Q: The target is a KOW motif-containing protein from Staphylococcus aureus: LKQMGLKEKRIDVQLEVGEQVRIKSAPFANQVGEVQEIETDKFKLTALVDMFGRETPVEVEFDQIENL

The starting antibody Fv, with heavy (HC) and light (LC) chains each numbered sequentially, is: VH: QVQLVQSGAEMKKPGSSVKVSCKASGGSYRSLIIDWVRQAPGQGLEWMGGIFAIRDKPKYAEKFQGRLTITADRATNTAYMELSSLRFEDTAIYYCARLGLSIESFGALAYWGQGTLVTVSS VL: DIVMTQSPLSLPVTPGEPASISCRSNQSLPSENSPPGLNWYLQRPGQSPQVLIYFVSNRAPGVPDRFSGSGSGTDFTLKISRVEAEDVGVYYCMQIFSEPFTFGPGTKVDIK

The two are predicted to dock like this:
């Protein structure tokens, strides 16, 4: 059982590669990204975000995103 | 931690080619985006192109189209640039730089190699 | 190509005093779904560039809060609230909205 700090959240809904998440953190609040990789043991994932037509990966922590 | 280590300095003649390597460590190949930026002596920075490694999608500034080839190798986590038909004005330090991995550096060239001096002379 | 300019090109400063660097683009950088794609880098003497500010105003990790960025449209500013000796170097703005990505010509900050 891994205990994480108060700032991290467990996602109650299953997240899978290929699903979409919304970024909550500035400067990209409300941007949508497609999950490419999930590191459940580190409570983070990599999503692909479309920035000015450029496919760009971003690592986000579970508390920086929300399910769609 | 993310590190980029480039190959050593090169002395080249006009008309030849140079290939510079950029070995990435401390990050995932799936998120590896490497841009190449050069700096002629006493001059500013010039973006040349880049590659999203897992997609094998290079991009080139039009000025270098036809002379520049950017590739990546998954087995070694290494990006390469090759610049052909070298001219005297191609003398520069060539940097590789990686886009930031987190929301707090996203879209920025957050990690830079040490630079590779390429000198083109007769 | 989007042309970036900077002013001044040379900026002698006294330690402890503020400094301000202007960056201008010849086309507006959009801000509809994100802040403008405008980043700032510092290259200290003999070193590789390092990122200071991304997307106009966001400090990269480890960058002191004496650095701040602002601006929109075609006009952007980097401010150093209190210059320190380690801040000597060349400051570049860079647009990442449209390929080819382009840097400003640089502003060399030096101690008087």
């Amino acid at each position: 059982l891994k205990q994480m700090g108060l700032k991290e959240k467990r996602i109650d809904v299953q997240l899978e590669v290929g699903e979409q998440v919304r970024i909550k953190s500035a400067p990209f609040a409300n941007q949508v990204g497609e999950v490419q990789e999930i590191e459940t043991d580190k409570f983070k994932l990599t999503a692909l975000v479309d920035m000015f037509g450029r496919e760009t990966p971003v690592e986000v922590e579970f508390d920086q995103i929300e399910n769609l | 931690q993310v590190q980029l280590v480039q190959s050593g300095a090169e002395m080249k003649k006009p008309g030849s080619s140079v290939k510079v390597s950029c070995k990435a460590s401390g990050g995932s190949y799936r998120s590896l985006i490497i841009d190449w930026v050069r700096q002629a002596p006493g001059q500013g920075l010039e973006w040349m192109g880049g590659i999203f490694a897992i997609r094998d999608k290079p991009k080139y500034a039009e000025k270098f189209q036809g002379r520049l080839t950017i590739t990546a190798d998954r087995a070694t986590n290494t990006a390469y640039m090759e610049l052909s038909s070298l001219r005297f004005e191609d003398t520069a330090i060539y940097y590789c730089a990686r886009l930031g991995l987190s929301i707090e550096s996203f879209g920025a060239l957050a990690y830079w190699g040490q630079g590779t001096l390429v000198t083109v002379s007769s | 190509d989007i042309v970036m300019t900077q002013s001044p090109l040379s900026l002698p400063v006294t330690p402890g005093e503020p400094a301000s660097i202007s960056c201008r683009s010849n086309q507006s950088l959009p801000s509809e779904n994100s802040p403008p794609g405008l980043n700032w880098y510092l290259q200290r003497p003999g070193q590789s560039p390092q990122v200071l500010i991304y997307f106009v105003s966001n400090r990269a990790p480890g960058v002191p809060d004496r650095f701040s960025g602002s601006g929109s449209g075609t006009d952007f500013t980097l401010k150093i609230s209190r210059v320190e000796a380690e801040d000597v170097g060349v400051y570049y703005c860079m647009q990442i909205f449209s390929e080819p990505f382009t840097f400003g010509p640089g502003t060399k900050v030096d101690i008087k």

A: All structures and outcomes here are computed predictions, not measurements.

Q: HC Arg55 forms a salt bridge with target Glu55, and LC Phe101 lies against target Arg54. With lysine in place of Arg55 and tyrosine in place of Phe101, would predicted binding remain the same?

A: No, it would increase, and both substitutions enter the baseline. Lysine only grazes target Gln36, Leu48 and Glu55, while tyrosine stays against Arg54. These contacts don't explain the gain.

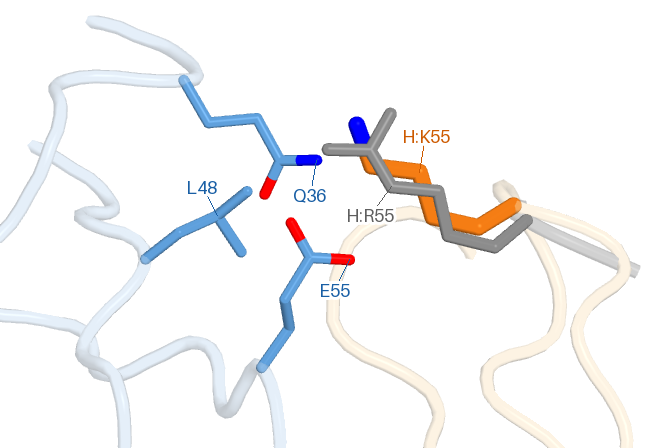
Lysine (orange) in place of HC Arg55 (gray), with target Gln36, Leu48 and Glu55 (blue). Only one of the repeated predictions is pictured each time, with dashes for its possible hydrogen bonds; the text goes by what most predictions agree on, which may be fewer bonds.

Q: HC Phe52 covers target Leu48, Glu55 and Pro57, and LC Tyr101 meets target Arg54. Is a variant with leucine in place of each predicted to bind worse?

A: Yes, far worse. HC Leu52 loses Pro57, and LC Leu101 hardly reaches Arg54. Losing either ring could be responsible.

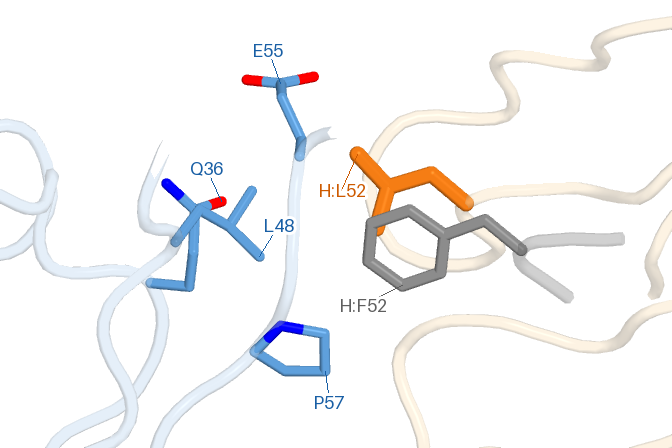
Leucine in place of HC Phe52, with target Leu48, Glu55 and Pro57.

Q: HC Asp35 makes a salt bridge with target Arg54, and LC Ile96 touches target Met51. What happens with methionine in place of Asp35 and glycine in place of Ile96?

A: Predicted binding gets much weaker. The antibody cannot be placed reliably, so lost charge pairing and lost hydrophobic contact are only possible causes.

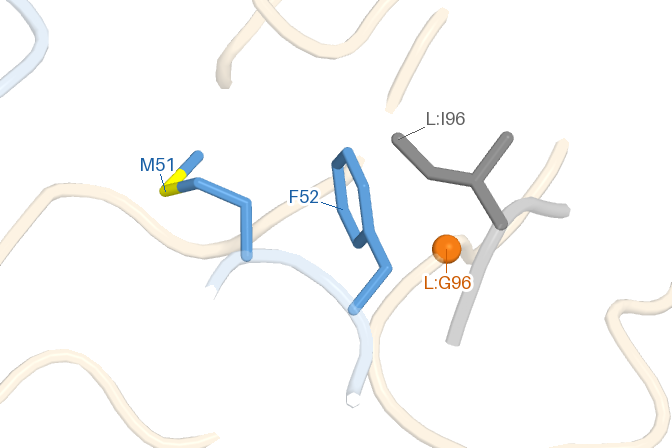
Glycine in place of LC Ile96, with target Met51 and Phe52.

Q: HC Gly50 has no steady contact, while HC Phe52 covers target Leu48, Glu55 and Pro57. With aspartate in place of Gly50 and tryptophan in place of Phe52, would modelled binding remain the same?

A: Yes, roughly, so the baseline stands. Aspartate pairs with target Arg54, and tryptophan keeps Leu48 and Pro57. HC Lys59 now nears Arg54, and their repulsion may offset the new salt bridge.

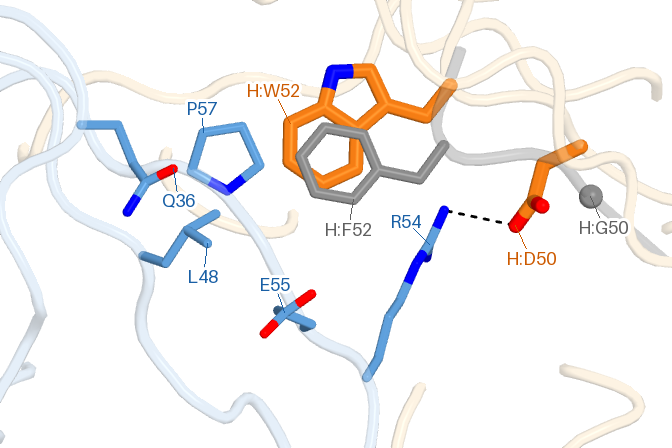
Aspartate and tryptophan in place of HC Gly50 and Phe52, with target Leu48, Arg54 and Pro57.

Q: LC Ser34 brushes target Phe28, Gln31 and Phe52. Is glycine in its place predicted to be worse?

A: No, about equivalent. Glycine makes no steady contact, suggesting those light touches contribute little.

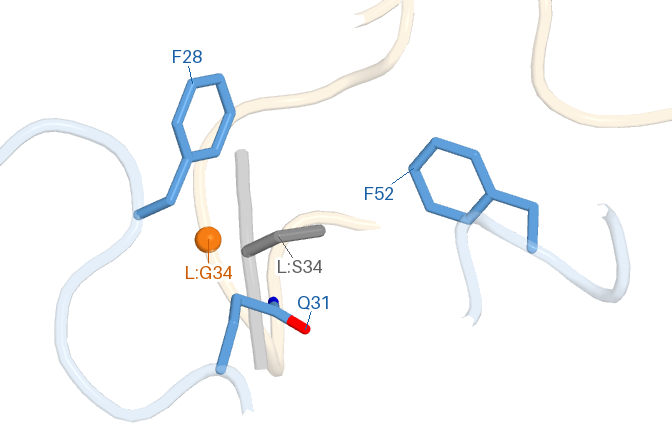
Glycine in place of LC Ser34, with target Phe28, Gln31 and Phe52.

Q: What happens with isoleucine in place of HC Phe52, the ring over target Leu48, Glu55 and Pro57?

A: Predicted binding gets much weaker. Of those three, isoleucine holds only Glu55. This trial isolates the position, and suggests that a branched side chain cannot span the patch as a flat ring does.

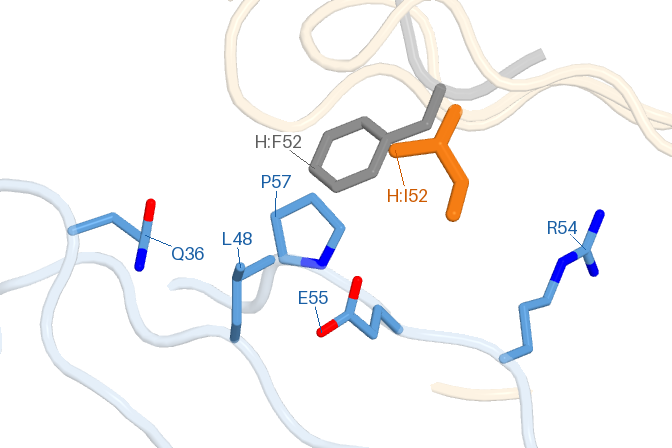
Isoleucine in place of HC Phe52, with target Leu48, Glu55 and Pro57.

Q: HC Leu101, in CDR-H3, shares a backbone-to-backbone hydrogen bond with target Glu59. If threonine in its place were the only difference, would computed binding remain the same?

A: No, it would increase, and threonine joins the baseline. The same bond persists, so contacts don't explain the gain. Threonine favors extended backbones, which may suit pairing with this target strand.

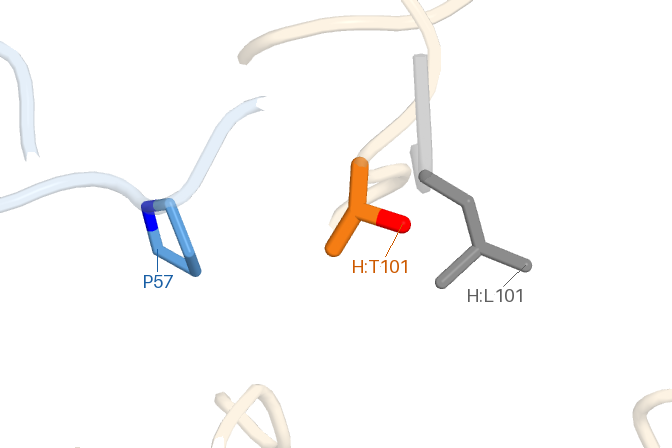
Threonine in place of HC Leu101, with target Pro57.

Q: HC Phe106 nestles among target Phe28, Val49, Met51, Thr56, Pro57 and Val58, and LC Tyr101 meets target Arg54. Is predicted binding worse with isoleucine in place of Phe106 and serine in place of Tyr101?

A: No, it is about equivalent. Serine leaves Arg54, but isoleucine keeps target Phe28, Met51 and Val58 and adds Pro27. This hydrophobic patch apparently accepts an aliphatic side chain too.

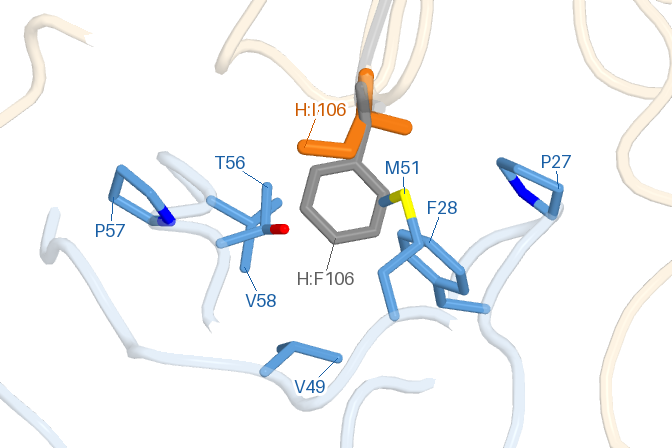
Isoleucine in place of HC Phe106, with target Phe28, Met51 and Val58.

Q: HC Ile33 touches target Pro57, and the backbone of LC Asn33 hydrogen-bonds to target Gln31. What happens with valine in place of Ile33 and phenylalanine in place of Asn33?

A: Predicted binding is roughly unchanged. Both contacts survive, probably because valine resembles isoleucine and the backbone bond needs no particular side chain.

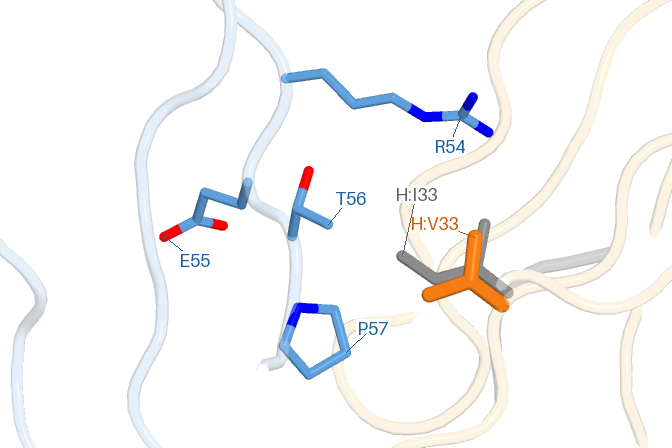
Valine in place of HC Ile33, with target Arg54 and Pro57.

Q: HC Ser31 rests on target Pro57, and HC Gly107 has no steady contact. With aspartate in place of Ser31 and proline in place of Gly107, would modelled binding remain the same?

A: No, it would fall sharply. Aspartate keeps Pro57, and proline grazes target Thr56. The backbone bond to target Glu59 shifts from HC Thr101 to Ser102, and HC Ile103 and Phe106 both lose target Phe28. Rigid proline may distort CDR-H3, though aspartate could share the blame.

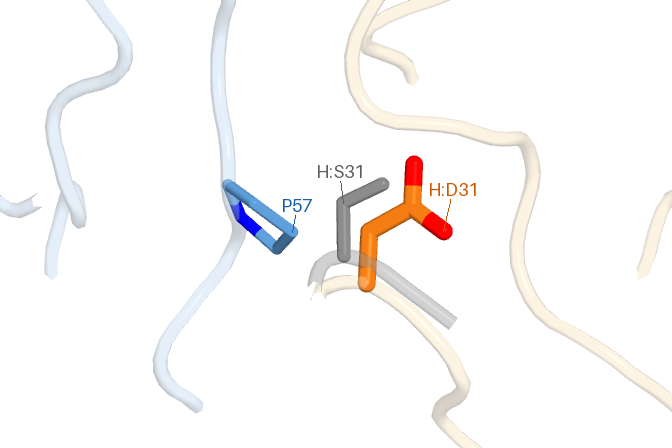
Aspartate in place of HC Ser31, with target Pro57.

Q: HC Ile103 touches target Phe28, and LC Glu99 has no steady partner. Is predicted binding worse with phenylalanine in place of Ile103 and leucine in place of Glu99?

A: No, it is better, and both join the baseline. The ring reaches target Ile23, Ser25, Ala26, Phe28 and Val60, while leucine meets target Gly53. Either or both may help by burying more nonpolar surface.

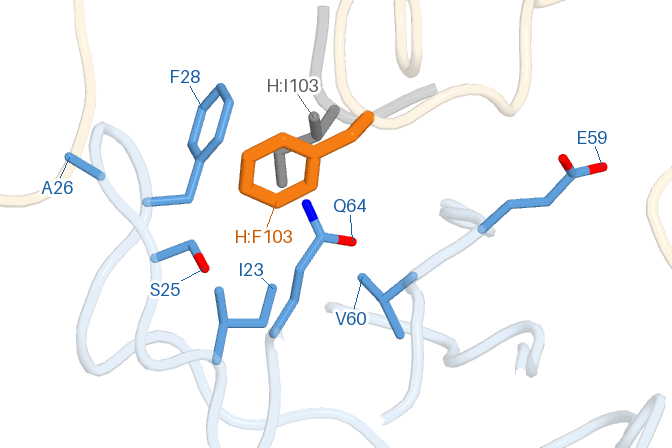
Phenylalanine in place of HC Ile103, with target Ile23, Phe28 and Val60.

Q: LC Ser34 now lies against target Phe28. What happens with glycine in its place on this baseline?

A: Predicted binding hardly moves. Glycine only skims target Pro27 and Phe28, but LC Asn33 gains contact with target Gln31, perhaps compensating.

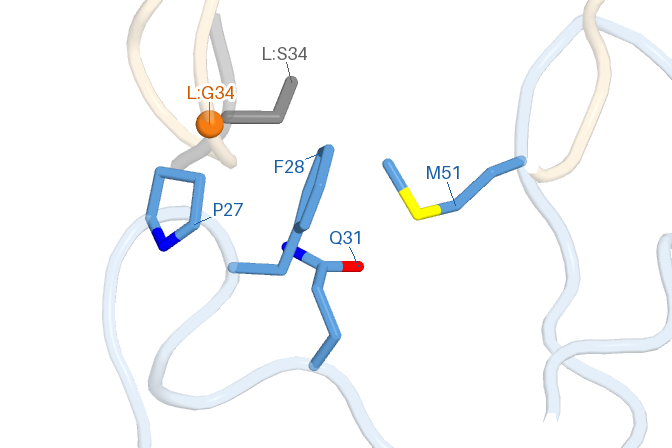
Glycine in place of LC Ser34, with target Pro27, Phe28 and Gln31.

Q: The backbone of HC Arg30 hydrogen-bonds to target Gln36. With serine in its place, would computed binding remain the same?

A: Yes, roughly. Serine keeps that bond and adds one to target Glu37, which may merely replace a bond to water.

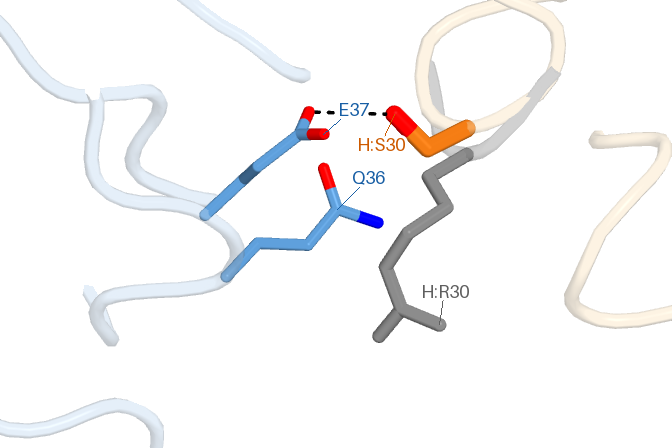
Serine in place of HC Arg30, with target Gln36 and Glu37.

Q: Is alanine in place of LC Ser34, which touches target Phe28, predicted to be worse?

A: No, about equivalent. Alanine keeps that contact, so the hydroxyl seems dispensable.

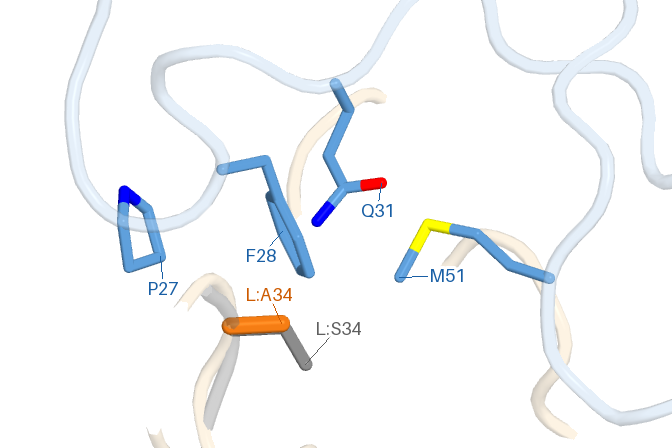
Alanine in place of LC Ser34, with target Pro27 and Phe28.

Q: HC Tyr29 has no steady contact, and HC Phe52 covers target Leu48, Glu55 and Pro57. What happens with serine in place of Tyr29 and leucine in place of Phe52?

A: Predicted binding gets weaker. Leucine keeps only Pro57, again suggesting incomplete coverage, though the serine may contribute.

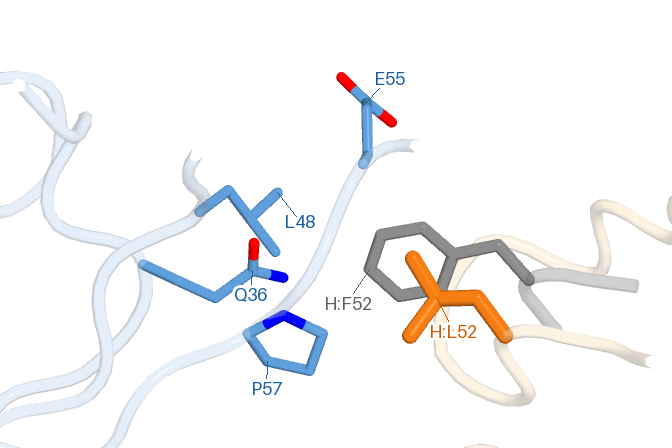
Leucine in place of HC Phe52, with target Leu48, Glu55 and Pro57.

Q: HC Ser31 rests on target Pro57, and LC Phe97 brushes target Phe52 and Gly53. With alanine in place of Ser31 and leucine in place of Phe97, would modelled binding remain the same?

A: Yes, roughly, so neither is kept. Both make the same contacts as before, suggesting that neither hydroxyl nor ring matters much here.

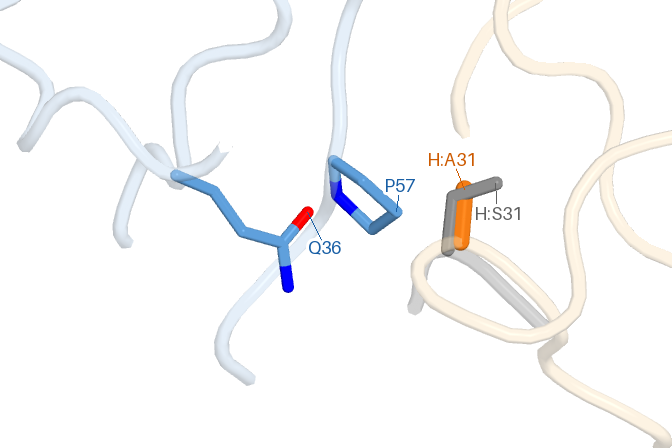
Alanine in place of HC Ser31, with target Gln36 and Pro57.

Q: Which design is best overall?

A: The one carrying HC Lys55, Thr101 and Phe103 with LC Leu99 and Tyr101, predicted to bind far better than the start: VH: QVQLVQSGAEMKKPGSSVKVSCKASGGSYRSLIIDWVRQAPGQGLEWMGGIFAIKDKPKYAEKFQGRLTITADRATNTAYMELSSLRFEDTAIYYCARLGTSFESFGALAYWGQGTLVTVSS VL: DIVMTQSPLSLPVTPGEPASISCRSNQSLPSENSPPGLNWYLQRPGQSPQVLIYFVSNRAPGVPDRFSGSGSGTDFTLKISRVEAEDVGVYYCMQIFSLPYTFGPGTKVDIK

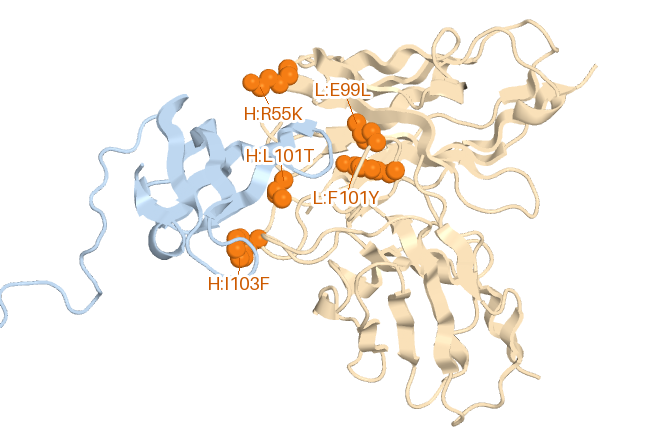
The final complex, with target pale blue, binder pale orange and substituted side chains as orange spheres.

Q: What does this target want from a binder?

A: The predictions favor an aromatic ring at HC 52 spanning target Leu48 and Pro57, and threonine at HC 101 pairing with target Glu59. They also favor large hydrophobic side chains at HC 103 and 106 around target Phe28.

In the best model, HC Asp35 and LC Tyr101 engage target Arg54, and LC Ile96 and Leu99 meet target Phe52 and Gly53. No trial isolates these positions, or HC 55, 103 and 106, so their individual worth is uncertain. LC 34 tolerates various small residues.

The predictions argue against leucine or isoleucine at HC 52, removing HC Asp35 and LC Ile96 together, and combining aspartate at HC 31 with proline at HC 107.